The target is Immunity protein 53 of a polymorphic toxin system from Bacteroidota.

Target sequence: MIKWLQNWYYQLCDGEWEHQNRIRIETIDNPGWSIEIDISKCGSDILPKSWTLYELSDNNWIGFKIHDRIFYAAGDSFKLEVLISLFRELTEKGEIKEEYIWSIINSK

Starting binder sequence: MREEEAREVVERLRRDLRRYFGFDEVNLKLREDGRFRVEAFRSGDGRNGAIFVMAVSDDVNEAVDIIMSRVAAELAR

Co-folded model of the target and the binder:
Amino acid sequence: MIKWLQNWYYQLCDGEWEHQNRIRIETIDNPGWSIEIDISKCGSDILPKSWTLYELSDNNWIGFKIHDRIFYAAGDSFKLEVLISLFRELTEKGEIKEEYIWSIINSK
Amino acid sequence: MREEEAREVVERLRRDLRRYFGFDEVNLKLREDGRFRVEAFRSGDGRNGAIFVMAVSDDVNEAVDIIMSRVAAELAR
């Protein structure tokens, strides 16, 4: 997933987008990871989605939100690559279906 | 504590976080294990990143206290 994100970022760089937009990856105090990615250059048919948390246990959870052309996702300490997978699914399918979320939260 | 009482506590938290700190979403869930999960989310504004904080406790007042402590820490960064 890291190479995929690197290539996606590189392909978006056109001398303008990368100066006005950012990818943010941080640890959060739950503990866990968050990612925040500008999706203004992704498809215009991506619909907003309010913050939604999918939780199997205290140590197995992910959540995401789509608002103002920003994809925001968070998960527990072992979810960094899973969060990138959520973003890839969004870019490739234009949405993240609940079936996909339950399939990846249960895979590891 | 009853779920209705917990919901009232969280409604007050939601109102305060929105009014004073611009939070978009505050949620309460009673988990199957009897503990309360409280979540709070504030969207980023281009200069500041988004804030997500969460707390789980069998006492919703403790969860709210944890949420407020974590919000204060985020705002101090």

All structures and binding outcomes here are computed rather than measured.

## Trial 1

Problem: Is the binder variant with D24E and E39W predicted to bind more strongly than the starting design?

Solution: No, more weakly. On the binder's first strand, Glu24 keeps the salt bridge to target Lys65. On the second, Trp39 rests against target Trp51 but gives up glutamate's hydrogen bond to it and contact with Leu53. That loss may matter, though neither change is tested alone.

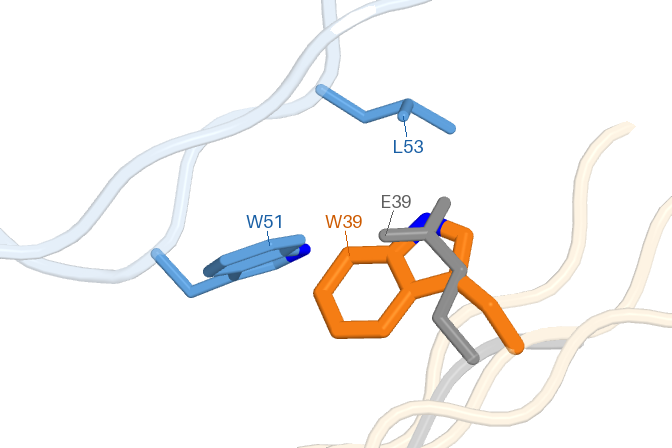
E39W near target Trp51 and Leu53, with the old side chain gray, the new one orange and target residues blue. Here and below, any dashes link polar atoms that lie close in one sampled model; the text goes by what most predictions agree on, which may be fewer bonds.

## Trial 2

Problem: Does the model rate R35K with R37M better, worse or tied against the starting design?

Solution: Far worse, with no reliable placement on the target. On the second strand, binder Arg35 paired with target Asp58, while Arg37 paired with Glu55 and lay against Leu53. Lysine keeps its charge, but methionine cannot form a salt bridge, a possible reason for the drop.

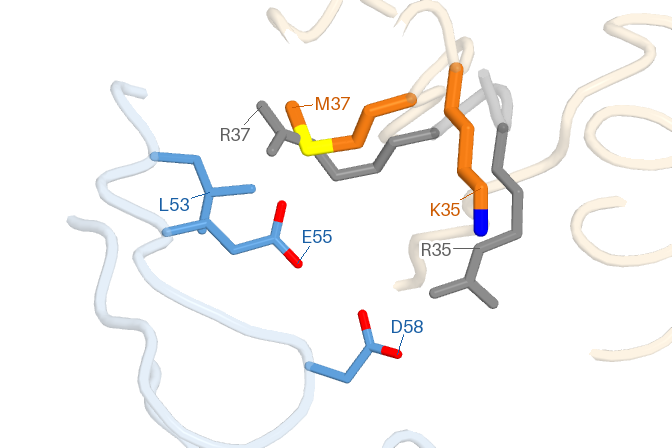
R35K and R37M near target Leu53, Glu55 and Asp58.

## Trial 3

Problem: Is complex formation predicted to be favored or disfavored by G49V?

Solution: Strongly disfavored, leaving the binding arrangement uncertain. Binder Gly49 only grazes target Arg24 and Glu36, so its contacts explain little. Its loop may need glycine's small size or backbone freedom.

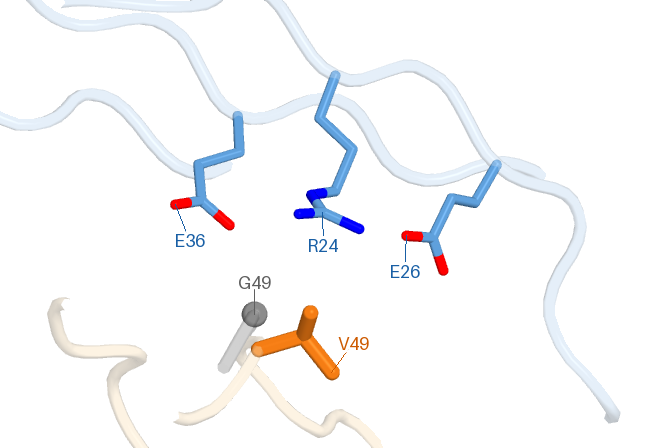
G49V near target Arg24, Glu26 and Glu36.

## Trial 4

Problem: Which better describes the prediction for R31S with F41Y: a stronger binder or a weaker one?

Solution: A much weaker one, with no dependable docking. Serine cannot replace the salt bridges from binder Arg31, on the first strand, to target Glu55 and Asp58. Tyrosine adds a hydroxyl where Phe41, on the second, met target Trp51, Lys65 and Tyr72. Either could be responsible.

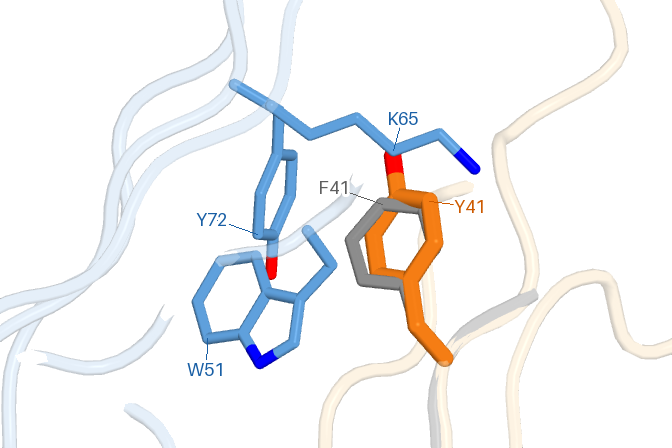
F41Y near target Trp51, Lys65 and Tyr72, with the variant overlaid on the earlier design's pose.

## Trial 5

Problem: Do E25K and R31Y together improve predicted binding?

Solution: No, it falls sharply, and the model finds no convincing complex. Binder Glu25, on the first strand, touched target Ser50 and Trp51 and paired with Lys65, which a lysine could repel. Tyr31 also removes the positive charge facing target Glu55 and Asp58.

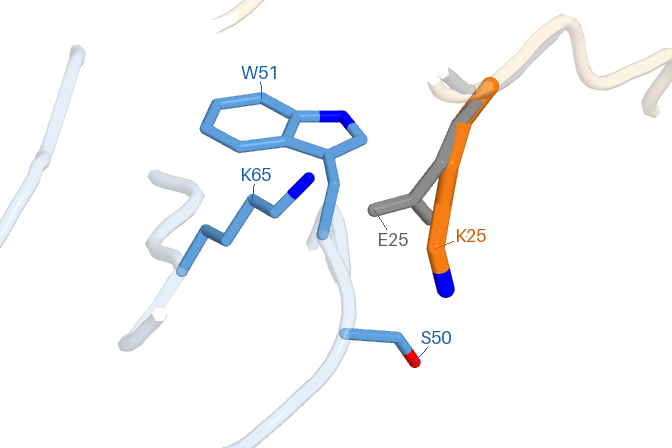
E25K near target Ser50, Trp51 and Lys65, with the variant overlaid on the earlier design's pose.

## Trial 6

Problem: Would you expect R35H to destabilize the modelled complex?

Solution: No, stability likely stays about the same. Binder His35 makes no lasting target contact, so the salt bridge to target Asp58 appears dispensable. This hints that R37M was the costlier change in trial 2. The starting design remains the best design so far.

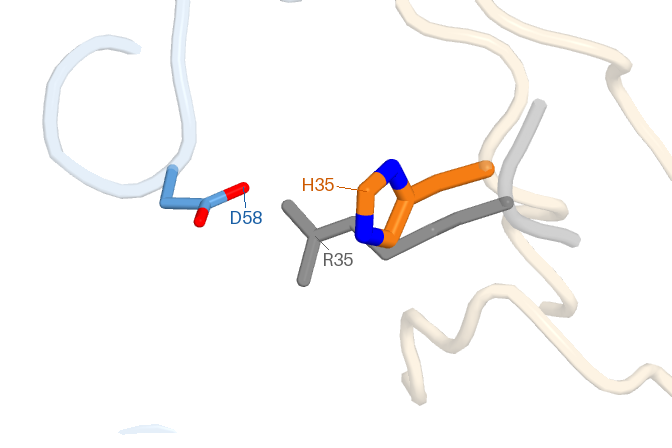
R35H near target Asp58.

## Trial 7

Problem: Is the V56H variant predicted to bind more strongly than the best design so far?

Solution: Yes, more strongly. Binder Val56, on the third strand, had no consistent contact with the target. Histidine reaches target Glu55 with a hydrogen bond, plausibly helping by giving that acid a polar partner. V56H is carried forward.

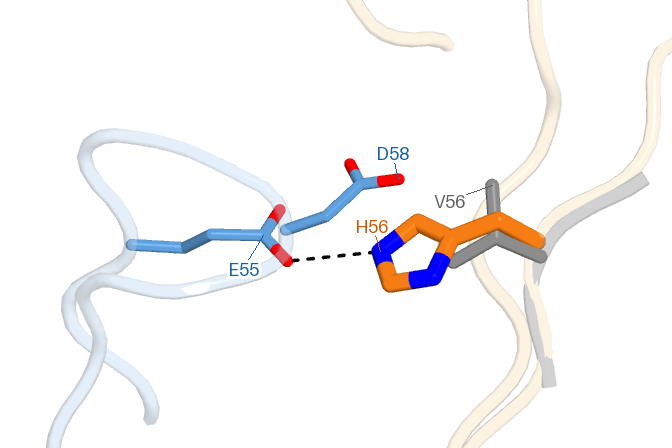
V56H near target Glu55 and Asp58.

## Trial 8

Problem: Does the model rate E25K with E39L better, worse or tied against the best design so far?

Solution: Far worse, with no trustworthy binding position. Binder Lys25 again puts a positive charge near target Lys65, and Leu39 cannot keep the hydrogen bond to target Trp51. Both changes remove an acid, and their effects cannot be separated.

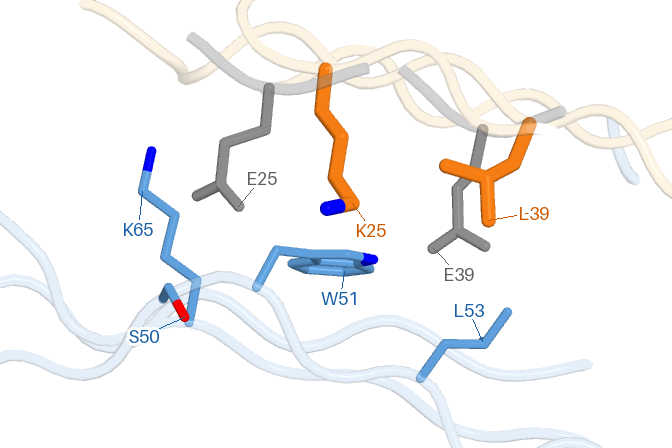
E25K and E39L near target Ser50, Trp51, Leu53 and Lys65.

## Trial 9

Problem: Is complex formation predicted to be favored or disfavored by F41L with A50F?

Solution: Favored. In the binder's loop, Phe50 keeps alanine's backbone hydrogen bond to target Glu36 and contact with Tyr72, and also reaches Ser34 and Trp51. The smaller Leu41 retains only target Trp51, while binder Ser43 now hydrogen-bonds to target Lys65 and lies against Tyr72. This repacking around the target's aromatic rings seems to outweigh binder Glu25 losing its hold on target Ser50 and Trp51. Both changes are carried forward.

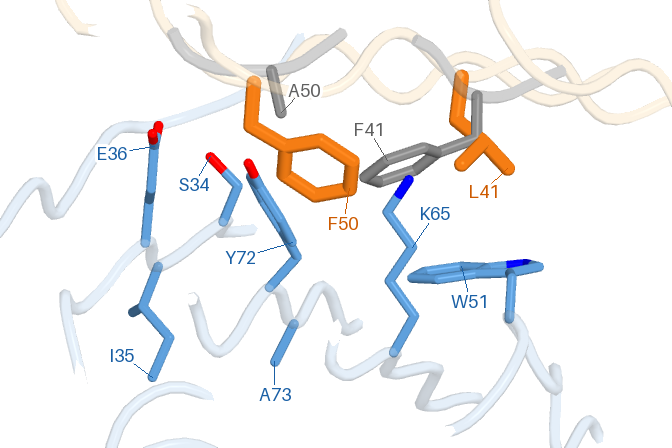
A50F and F41L near target Ser34, Glu36, Trp51, Lys65 and Tyr72.

## Trial 10

Problem: Which better describes the prediction for F50E: a stronger binder than the best design so far, or a weaker one?

Solution: A much weaker one, which the model cannot place with confidence. Binder Phe50 nestled against target Trp51 and Tyr72. Since alanine was tolerated earlier, the likely trouble goes beyond losing the ring: glutamate brings a negative charge to an aromatic patch beside target Glu36.

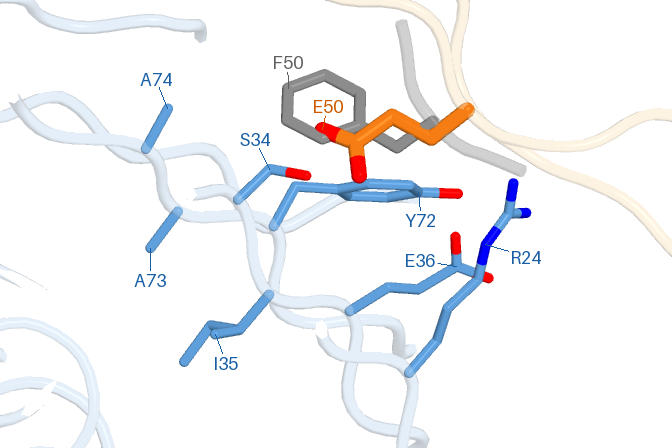
F50E near target Ser34, Glu36 and Tyr72.

## Trial 11

Problem: Do R37F and F52A together improve predicted binding?

Solution: No, it gets far worse. Binder Phe37 still meets target Leu53 but loses the salt bridge to Glu55. On the third strand, Phe52 sat against target Trp51, Trp61 and Ala74, whereas alanine only brushes Ile28, Asn30 and Ala74. Both the lost charge pair and the vacated space could contribute.

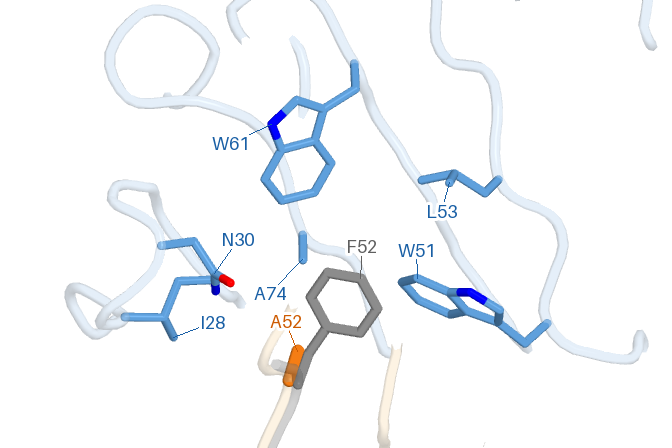
F52A near target Ile28, Asn30, Trp51, Trp61 and Ala74.

## Trial 12

Problem: Would you expect F52Y to destabilize the modelled complex?

Solution: No, stability is likely about unchanged. Binder Tyr52 meets target Trp51, Trp61 and Ala74 just as phenylalanine did, suggesting that the ring does the work and the hydroxyl is tolerated. The trial 9 design stays in place.

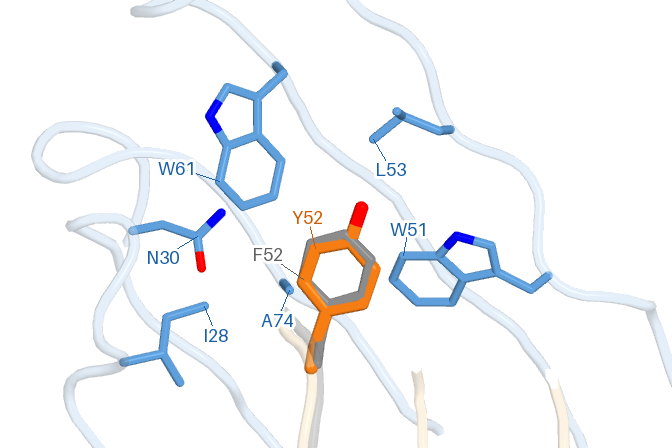
F52Y near target Trp51, Trp61 and Ala74.

## Trial 13

Problem: Is the variant with L41Y and M54K predicted to bind more strongly than the best design so far?

Solution: No, far more weakly, despite new contacts. On the third strand, binder Lys54 keeps methionine's contacts with target Asn30 and Trp61, adding a salt bridge to Glu55 and a hydrogen bond to Asp58's backbone. Tyr41 reaches target Lys65 and Tyr72, but binder Ser43 and Gly44 lose their hydrogen bonds to those residues. Disturbing this loop, or shielding lysine's charge from water, may cost more than is gained.

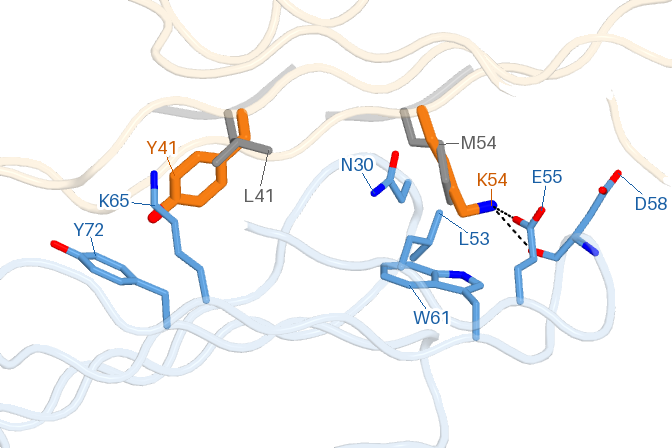
M54K and L41Y near target Asn30, Glu55, Asp58, Trp61, Lys65 and Tyr72.

## Trial 14

Problem: Does the model rate F52Y with R70H better, worse or tied against the best design so far?

Solution: Better. On the binder's second helix, Arg70 touched target Asn30 and hydrogen-bonded to its backbone. His70 instead hydrogen-bonds to Asp29 and lies against both residues, while binder Ala73 also meets Asp29. Tyr52 keeps the old contacts and made little difference alone, so the gain probably comes from histidine's closer fit to this target loop. Both changes are carried forward.

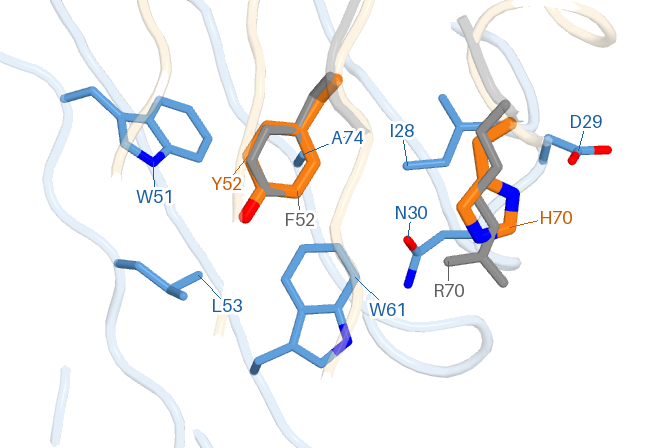
F52Y and R70H near target Asp29, Asn30, Trp51, Trp61 and Ala74.

## Trial 15

Problem: Is complex formation predicted to be favored or disfavored by R77K?

Solution: Neither; it is essentially unaffected. Arg77, at the binder's end, hydrogen-bonds to the backbone of target Thr27, whereas lysine only skims Thr27, Ile28 and Asp29. That peripheral bond seems to add little. The change is not kept.

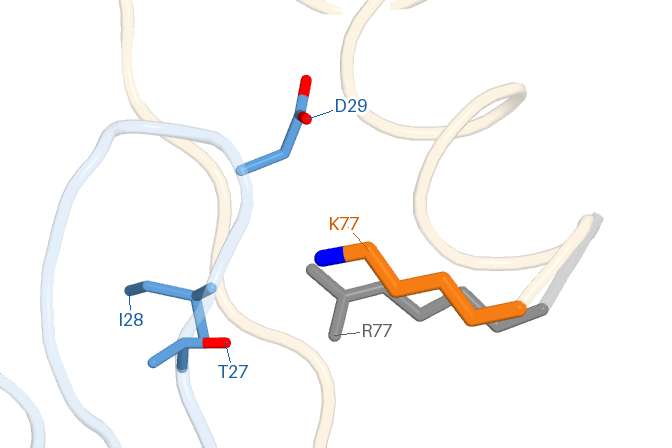
R77K near target Thr27, Ile28 and Asp29.

## Trial 16

Problem: Which better describes the prediction for L41F: a stronger binder than the best design so far, or a weaker one?

Solution: A weaker one. Binder Phe41 regains target Lys65 and Tyr72, and binder Glu25 returns to target Trp51 and Lys65. However, binder Ser43 and Gly44 lose their bonds to target Lys65 and Tyr72, as in trial 13. A ring here appears to displace more useful loop contacts.

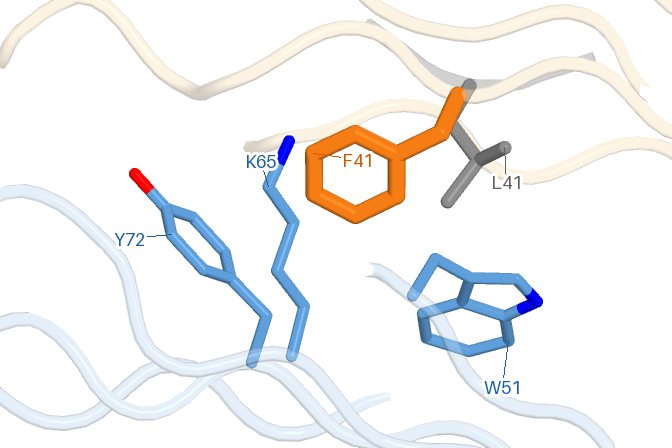
L41F near target Trp51, Lys65 and Tyr72.

## Trial 17

Problem: Do L41I and V53N together improve predicted binding?

Solution: No, it worsens. Binder Ile41 still meets target Trp51. On the third strand, valine only grazed target Asn30, and asparagine only grazes Asp29 and Asn30. Yet binder His70 loses its bond to Asp29 and contact with Asn30, and Ala73 leaves Asp29. The polar Asn53 may unsettle the helix, though isoleucine could share the blame.

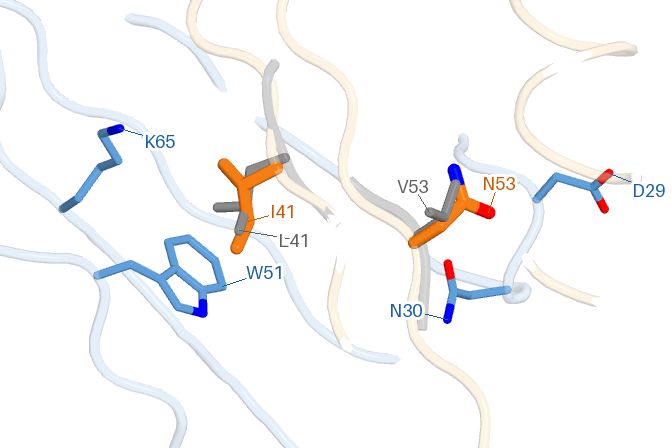
L41I and V53N near target Asp29, Asn30, Trp51 and Lys65.

## What the predictions favor

The best design overall comes from trial 14 and carries F41L, A50F, F52Y, V56H and R70H. It is predicted to bind far better than the start, with a confidently modelled interface.

Final binder sequence: MREEEAREVVERLRRDLRRYFGFDEVNLKLREDGRFRVEALRSGDGRNGFIYVMAHSDDVNEAVDIIMSHVAAELAR

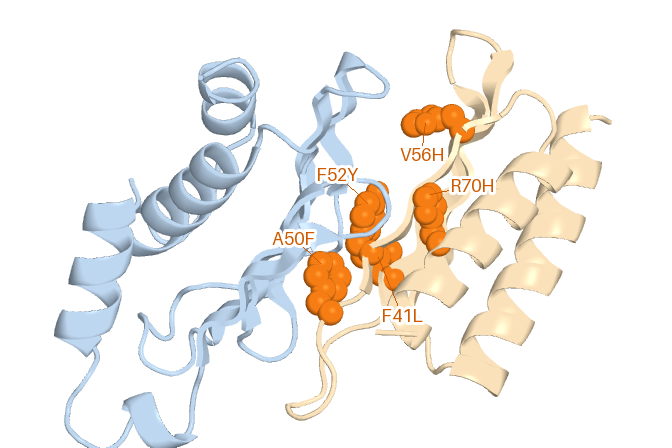
The final complex, with the target pale blue, the binder pale orange and side chains that differ from the start as orange spheres.

Against target Trp51, Trp61 and Tyr72, the predictions favor phenylalanine at binder position 50 and phenylalanine or tyrosine at 52. Leucine at 41 seems to leave room for binder Ser43 and Gly44 to bond with target Lys65 and Tyr72. The target's acids suit hydrogen-bond donors, with binder His56 facing Glu55 and His70 facing Asp29.

On evidence from paired changes only, the predictions also favor keeping binder Arg31 and Arg37 opposite target Glu55, Glu39 beside target Trp51, and Glu25, Val53 and Met54 as they are. Binder positions 35 and 77 look more forgiving.

The clearest changes to avoid are valine at binder position 49, glutamate at 50 and, once Phe50 is present, an aromatic ring at 41.